# Design review: a minibinder against an IS66 Orf2-like protein from Planctomycetia

Target, the IS66 Orf2-like protein: MIALTGSLRVFVCTQPADMRRSFDGLCGMAQNLMKQDPLSGHLFLFRNRNRDRLKILYWNNDGLVIWYKRLEQGTWQVPWRAPHFLIQML

Starting minibinder, 90 residues: QGILIEIDENANLTLFLSGFSASKEDEGYALDVIDAVAEVLVREFNKNGLPDKAKKMQEKADKLKEKLKKAFKEAREKGDELPPTVIKVH

Predicted structure:
């Protein structure tokens, strides 16, 4: 059971994170940029500069976990979707 | 631009926002944060044998999103800034 205190918090990092970062890299951002303890049981949310990838780092009582999601749309799987959108706004 | 979410042991939510514009882009980001947090917590509650709490978390996250959409819509009608905003869901 994840330990919930009366103050489980989600801290959202204001700096874009390189999504190649893994456990140690994201822990470093929580500790050094956000001044928080990554083992506190709180959630630490990071996104990349392009805003299409999210990671949540947290301690769940038996391990450090990274939840990772890449945002995709069916029609957005076309390689040049952003330029295609601008062209299609006719 | 700041986001903080507090979650108590009954899955009651408090969302704090500051520094947001009333834009659809900023609204989408705030909604994506709520979705990501809900997905992590629902998974962790289910994994730990707390399906009722997982269900409550999802329901309250959905209510929070609806309140947030309304706040952004009202801010767009009054101007281009979202004032510092606190939204609570019990």
């Amino acid at each position: 059971m994840i330990a919930l205190t009366g103050s489980l918090r989600v801290f959202v990092c204001t700096q874009p994170a390189d999504m190649r970062r893994s456990f140690d890299g994201l822990c470093g951002m929580a500790q050094n940029l956000m001044k928080q303890d990554p083992l506190s049981g709180h959630l630490f949310l990071f996104r990349n500069r392009n805003r299409d990838r999210l990671k949540i780092l947290y301690w769940n009582n038996d391990g450090l976990v990274i939840w990772y999601k890449r945002l995709e749309q069916g029609t957005w799987q076309v390689p040049w979707r952003a330029p295609h959108f601008l062209i299609q706004m006719l | 631009q700041g986001i903080l979410i507090e979650i108590d042991e009954n899955a009651n939510l408090t969302l704090f926002l500051s520094g947001f514009s009333a834009s659809k882009e900023d609204e989408g980001y705030a909604l994506d944060v709520i979705d990501a947090v809900a997905e992590v917590l629902v998974r962790e509650f289910n994994k730990n044998g707390l399906p009722d709490k997982a269900k409550k978390m999802q329901e309250k996250a959905d209510k929070l999103k609806e309140k947030l959409k309304k706040a952004f819509k009202e801010a767009r009608e009054k101007g281009d800034e979202l004032p510092p905003t606190v939204i609570k869901v019990h």

The site comprised the target's sheet and N-terminal segment. The binder's first strand paired with target Leu8 and Val10 through backbone hydrogen bonds. Its first helix lay across a hydrophobic surface including target Leu43, Leu45, Tyr58 and Trp67, bordered by Arg47, Arg51 and Lys69.

No experiments stand behind these structures or binding outcomes; all are predictions. Each step modified the best design so far, and its mutations were carried forward only if predicted binding improved.

## 1. Ile7 to Phe, Phe45 to Tyr, Lys53 to Ile

Binder Ile7, in the first strand, rested on target Leu8. In the binder's helices, Phe45 contacted target Ile2 and Leu4, and Lys53 grazed that leucine. Together, the mutations were predicted to make it bind worse.

Phe7 kept the strand pairing, but Tyr45 lost target Ile2 and Ile53 made no lasting contact. A hydroxyl may have suited this hydrophobic patch poorly, though its effect was not isolated.

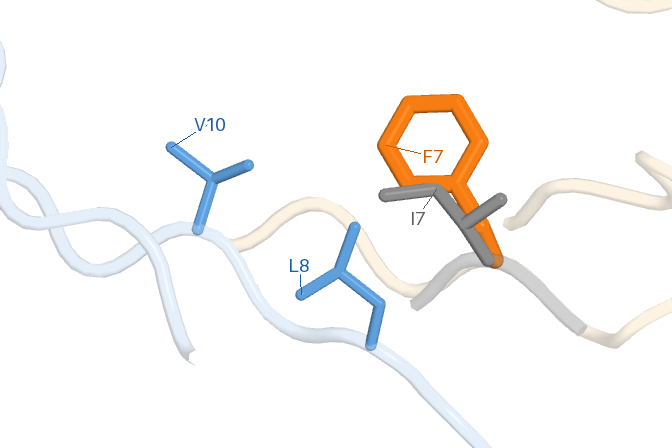
Binder Ile7 to Phe near target Leu8 and Val10, with the old side chain gray, the new one orange and target residues blue. Throughout, dashed lines are the polar contacts of just the one model drawn; the text counts only contacts that most of the models share.

## 2. Glu44 to Arg

Glu44, in the binder's first helix, lay against target Ile2 and Tyr58 and hydrogen-bonded to the tyrosine. The short version: much worse predicted binding.

Arg44 touched target Met1 and Tyr58, but the hydrogen bond and Ile2 contact were gone. A carboxylate can accept a bond from a tyrosine hydroxyl, whereas arginine's side chain cannot, which may explain the loss.

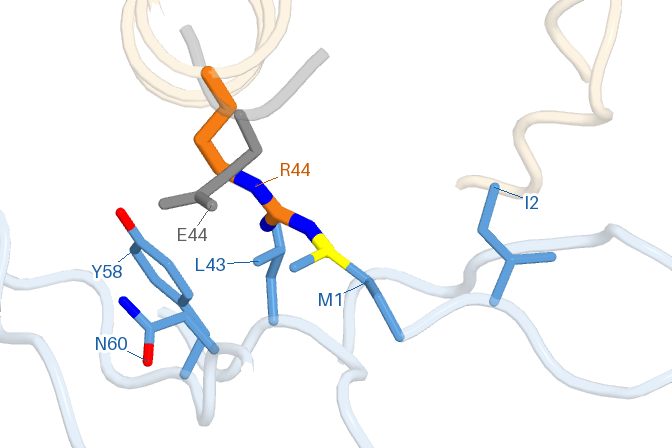
Binder Glu44 to Arg, with target Met1, Ile2 and Tyr58.

## 3. Ile7 to Glu, Glu9 to Asp, Lys47 to Gln

Binder Ile7 sat against target Leu8, while loop residue Glu9 and helix residue Lys47 only brushed target Leu4 and Asn60, respectively. Computed affinity decreased relative to the best design so far.

The binder shifted. Glu7 retained its backbone bond to target Leu8 but lost the packing, Asp9 reached target Thr5 and Gly6, and Gln47 had no regular partner. Placing a charge beside leucine was a plausible cost.

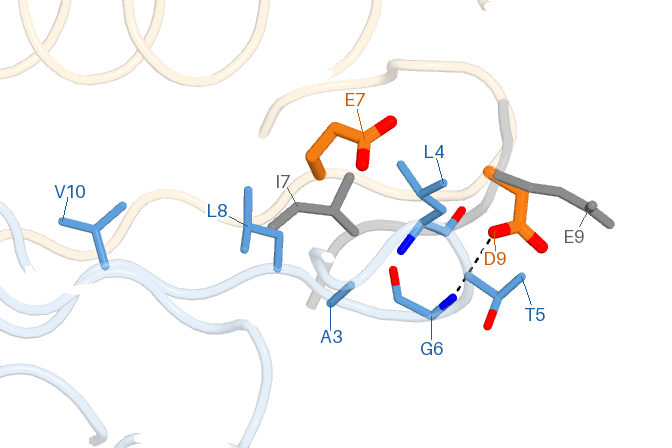
Binder Ile7 to Glu and Glu9 to Asp, with target Leu4, Thr5, Gly6 and Leu8.

## 4. Asp8 to Asn, Glu25 to Asp, Glu39 to Met

Binder Asp8 skimmed target Gly6. Along the first helix, Glu25 and Glu39 formed salt bridges with target Arg51 and Lys69, respectively. In this variant, modelled recognition of the target was far poorer.

Both bridges disappeared, the pose moved, and binder Val33 left target Leu45. Asn8 remained peripheral, and Met39 met target Trp67 and Trp76. That packing apparently could not replace the charge pairs.

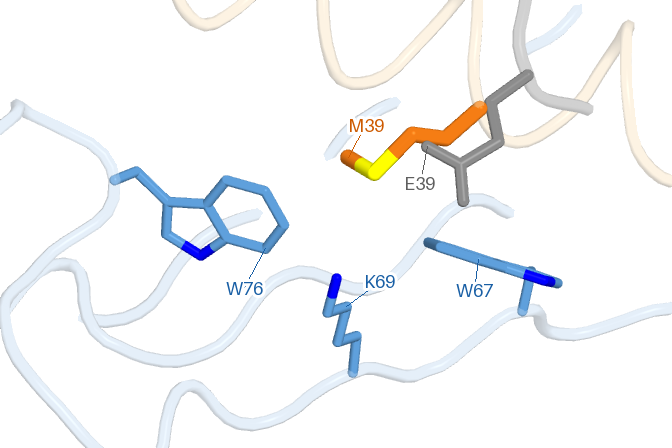
Binder Glu39 to Met, with target Trp67, Lys69 and Trp76.

## 5. Tyr29 to Phe

Tyr29, in the binder's first helix, leaned on target Arg47. The mutation was predicted to leave binding about the same, so tyrosine stayed.

Phe29 held the same contact, suggesting that the ring supplied the packing and the hydroxyl was dispensable.

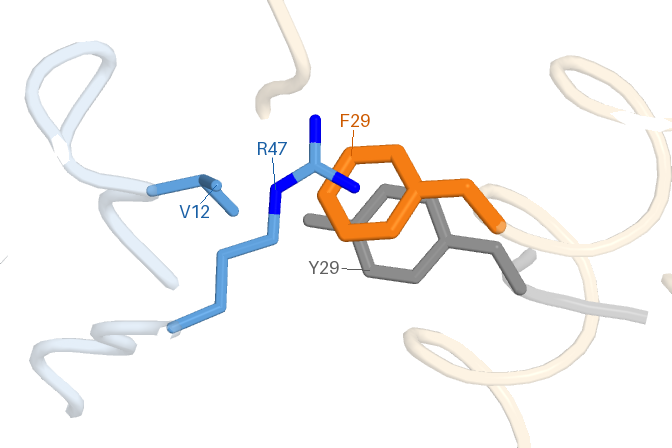
Binder Tyr29 to Phe, with target Val12 and Arg47.

## 6. Ile7 to Val, Glu39 to Tyr, Glu44 to Asn

Binder Ile7 contacted target Leu8, Glu39 bridged to target Lys69, and Glu44 bonded to target Tyr58. In short, the prediction was much weaker binding.

In a displaced pose, Val7 kept target Leu8 and added Leu4. Tyr39 touched target Trp67 and Phe85, while Asn44 bonded to the backbone of target Ile2. Losing both glutamates' polar partners probably contributed, consistent with steps 2 and 4.

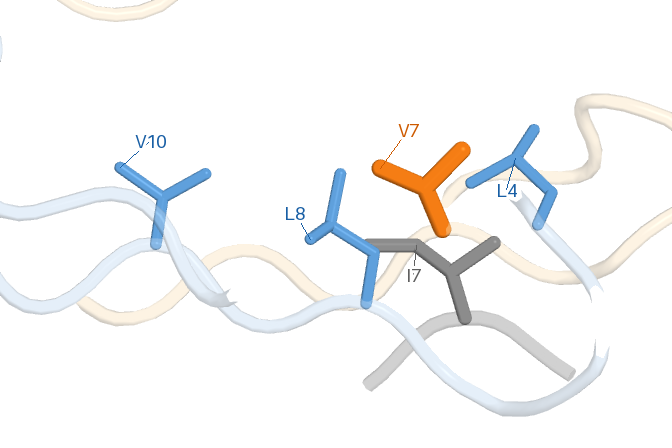
Binder Ile7 to Val, with target Leu4, Leu8 and Val10.

## 7. Glu9 to Asp, Asp32 to Glu, Leu41 to Phe

Binder Glu9 lightly touched target Leu4, as Asp32 did target Leu54 and Leu71. Binder Leu41, in the first helix, nestled against target Leu8 and Leu43. Predicted affinity fell far below that of the best design so far.

Asp9 reached target Thr5, and Glu32 target Trp76. Phe41 exchanged target Leu43 for Ile2 and Leu4, and binder Ile7 lost its packing with target Leu8. The larger ring may have crowded this junction of helix and strand.

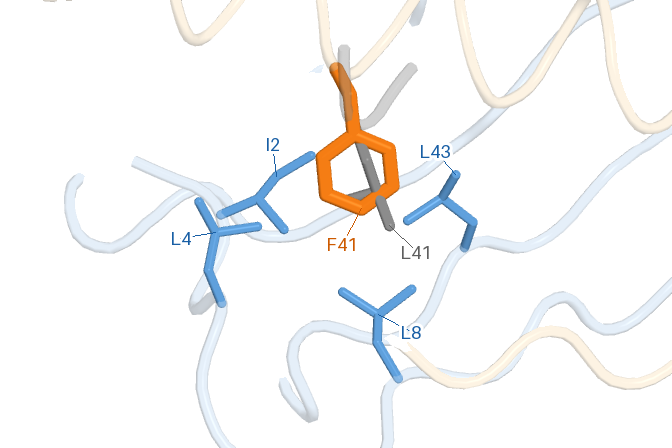
Binder Leu41 to Phe, with target Ile2, Leu4, Leu8 and Leu43.

## 8. Glu25 to Asp, Ala30 to Leu, Glu39 to Ala

Binder Glu25 and Glu39 paired with target Arg51 and Lys69, while Ala30 had no consistent target contact. In this variant, predicted recognition was poorer.

The pose changed, and neither Asp25 nor Leu30 engaged the target steadily. Ala39 still touched target Trp67. As in step 4, both salt bridges vanished together, suggesting that they mattered without showing which mattered more.

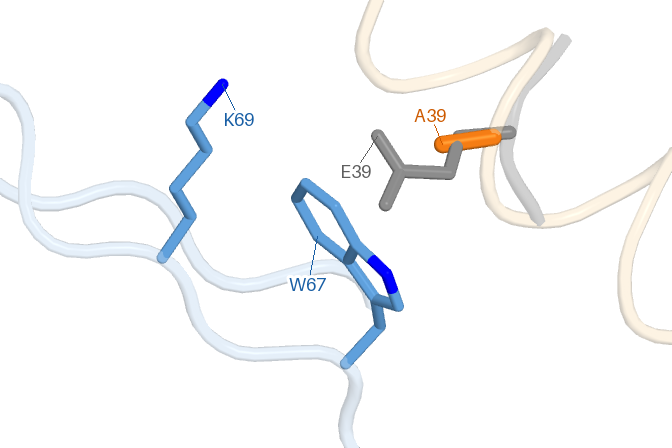
Binder Glu39 to Ala, with target Trp67 and Lys69.

## 9. Ala36 to Asp

Ala36, midway along the binder's first helix, sat on target Trp67. The mutation made modelled binding worse.

Asp36 formed salt bridges with target Arg47 and Lys69, but also pressed against target Leu54 and Trp67 as the binder moved. Stripping water from a carboxylate there probably cost more than the bridges returned.

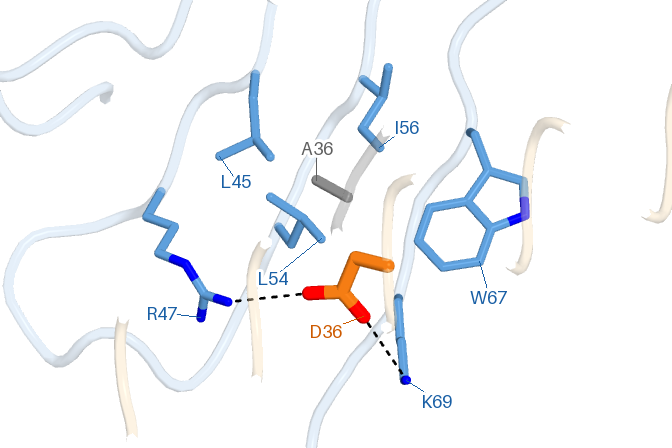
Binder Ala36 to Asp, with target Arg47, Leu54, Trp67 and Lys69.

## 10. Glu6 to Asp

Glu6, in the binder's first strand, lay along target Arg9 and formed a salt bridge with it. The short version: better predicted binding, and Asp6 was carried forward.

Asp6 kept the bridge without the packing, and binder Lys53 gained a hydrogen bond to the backbone of target Leu4. That bond had also appeared in steps 5 and 9 without improvement. More plausibly, the shorter side chain gave up less flexibility to hold the charge pair.

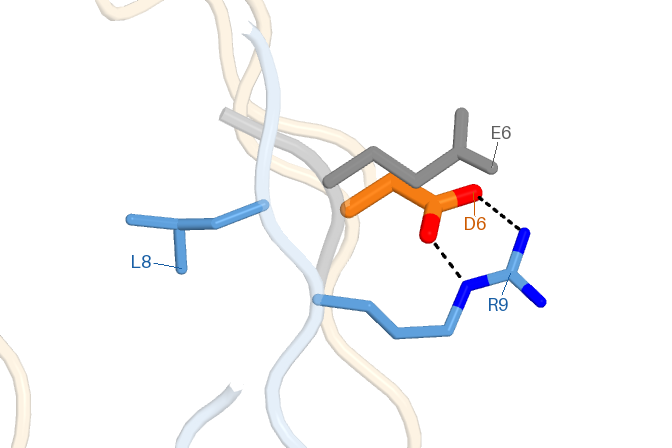
Binder Glu6 to Asp, with target Leu8 and Arg9.

## 11. Tyr29 to Leu, Val37 to Trp, Arg43 to His

On the binder's first helix, Tyr29 contacted target Arg47, Val37 met target Val10, and Arg43 grazed target Trp67. Expected affinity dropped sharply relative to the best design so far.

Leu29 and Trp37 kept those partners, while His43 had none. The binder shifted, and its Ile5 lost the backbone bond to target Val10. Tryptophan's bulk may have pried the paired strands apart.

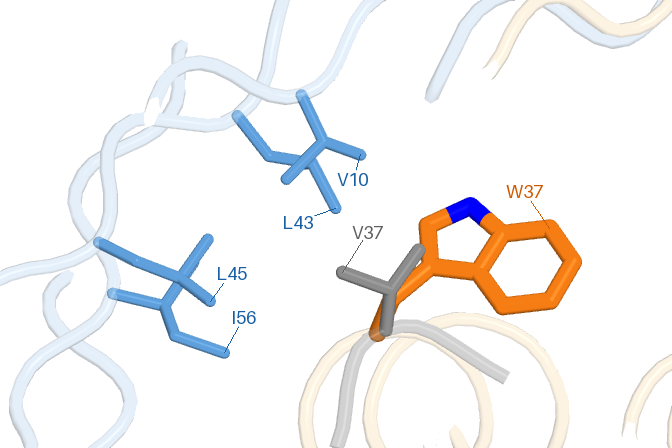
Binder Val37 to Trp, with target Val10, Leu43, Leu45 and Ile56.

## 12. Tyr29 to Glu, Glu44 to Phe, Phe45 to Ile

Binder Tyr29 rested on target Arg47, Glu44 on target Ile2 and Tyr58, and Phe45 on target Leu4. In this variant, computed recognition was far poorer.

The binder could not be placed reliably, so no new contacts could explain the result. Phe44 would lack the acceptor for target Tyr58, one possible contributor.

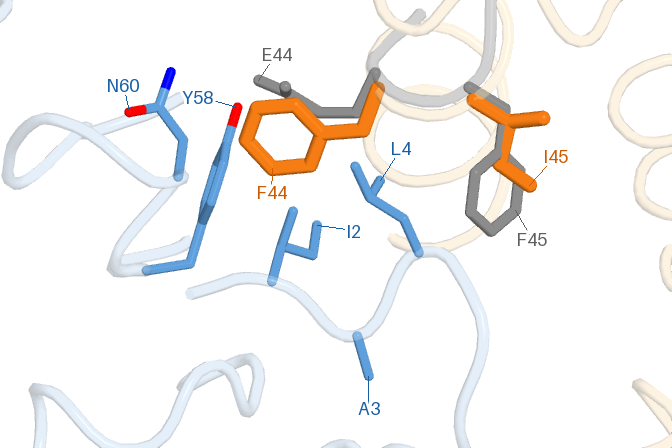
Binder Glu44 to Phe and Phe45 to Ile, overlaid on the earlier design's pose, with target Ile2, Leu4 and Tyr58.

## 13. Ile3 to Val, Leu41 to Ile, Leu50 to Lys

Binder Ile3 touched target Val12, Leu41 contacted target Leu8 and Leu43, and loop residue Leu50 covered target Leu4. These mutations were predicted to weaken binding.

Val3 and Ile41 preserved their contacts. Lys50 traded target Leu4 for Met1, and binder Lys53 lost its bond to that leucine's backbone. Uncovering the leucine may have hurt, although the subtler mutations could also have contributed.

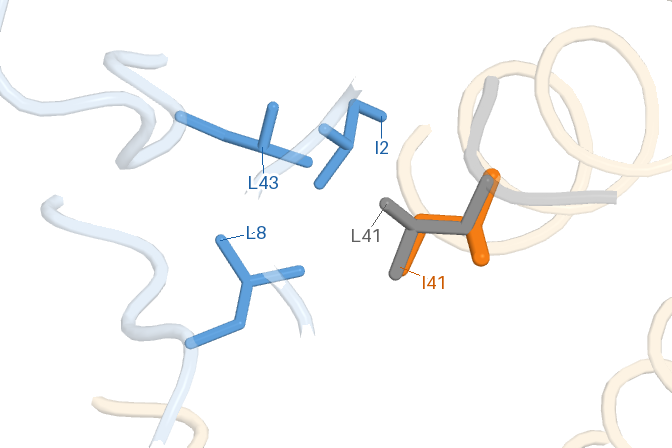
Binder Leu41 to Ile, with target Ile2, Leu8 and Leu43.

## 14. Phe20 to Ile

Phe20, in a binder loop, made no sustained target contact. In brief, predicted binding was worse.

Ile20 also stayed clear of the target, so the contacts offered no explanation. The ring may have supported the binder's own fold.

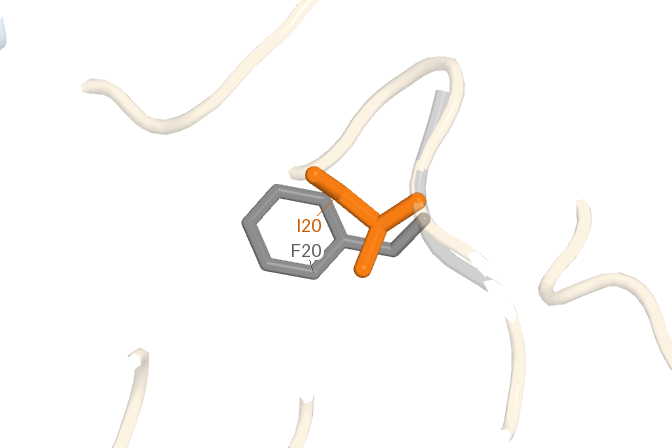
Binder Phe20 to Ile, with the old binder overlaid on the new pose and no target residue near enough to draw.

## 15. Thr85 to Pro

Thr85, in the binder's third strand, lay outside the interface. Computed affinity roughly matched the best design so far, and threonine stayed.

Pro85 likewise found no target partner. Binder Leu41 lost contact with target Leu8, at no evident cost.

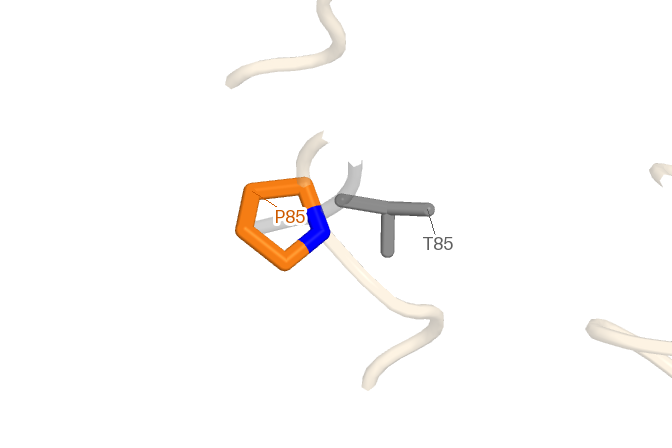
Binder Thr85 to Pro, with the old binder overlaid on the new pose and no target residue within drawing range.

## 16. Leu4 to Ile, Arg43 to Met, Glu59 to Lys

Binder Leu4, in the first strand, contacted target Arg9 and Phe11. Binder Arg43 brushed target Trp67, and Glu59, in the second helix, had no stable target contact. In this variant, predicted recognition was better, and all three mutations were kept.

Ile4 retained only target Arg9, Met43 skimmed target Tyr58 and Trp67, and Lys59 stayed off the interface. Binder Val40 and Leu41 each lost some packing, so contacts did not explain the gain. Isoleucine's preference for strands may have helped, but no mutation was tested alone.

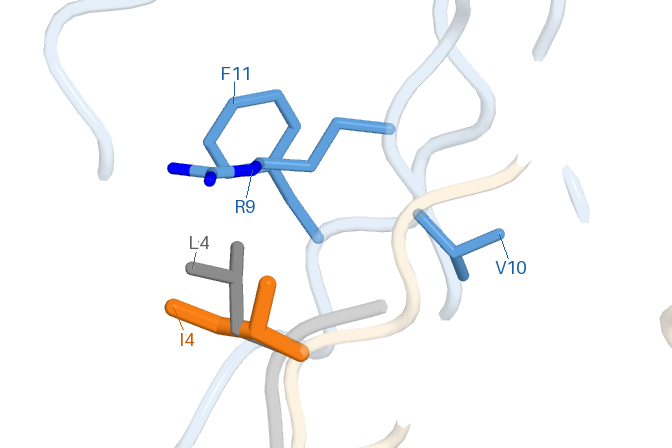
Binder Leu4 to Ile, with target Arg9, Val10 and Phe11.

## The final design and the target's preferences

The best design overall combined Leu4 to Ile, Glu6 to Asp, Arg43 to Met and Glu59 to Lys. It was predicted to bind better than the start, with a confidently modelled interface.

Final sequence: QGIIIDIDENANLTLFLSGFSASKEDEGYALDVIDAVAEVLVMEFNKNGLPDKAKKMQKKADKLKEKLKKAFKEAREKGDELPPTVIKVH

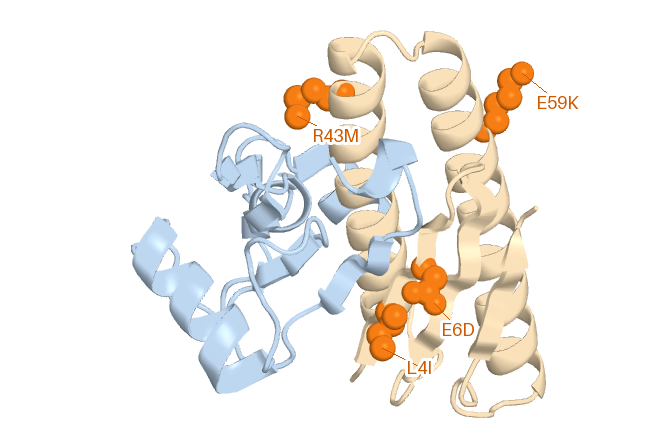
The final complex, with the target pale blue, the binder pale orange and side chains that differ from the start as orange spheres.

The predictions favored a binder strand paired through Ile5 and Ile7 to target Val10 and Leu8, with Asp6 facing target Arg9. On the binder's helix, they favored compact hydrophobic residues over the sheet: Val33, Ala36, Val37, Val40 and Leu41, though positions 33 and 40 were never varied. Binder Phe45 and Leu50 covered target Leu4, and either Tyr or Phe at position 29 suited target Arg47. Around this core, binder Glu25, Glu39 and Glu44 met target Arg51, Lys69 and Tyr58, respectively, with the most direct evidence for Glu44.

On the binder, the predictions disfavored Asp36, Arg44 and, away from the interface, Ile20. Combined mutations also argued, less certainly, against large rings at 37 and 41, charges at 7 and 50, and removing the helix's salt bridges.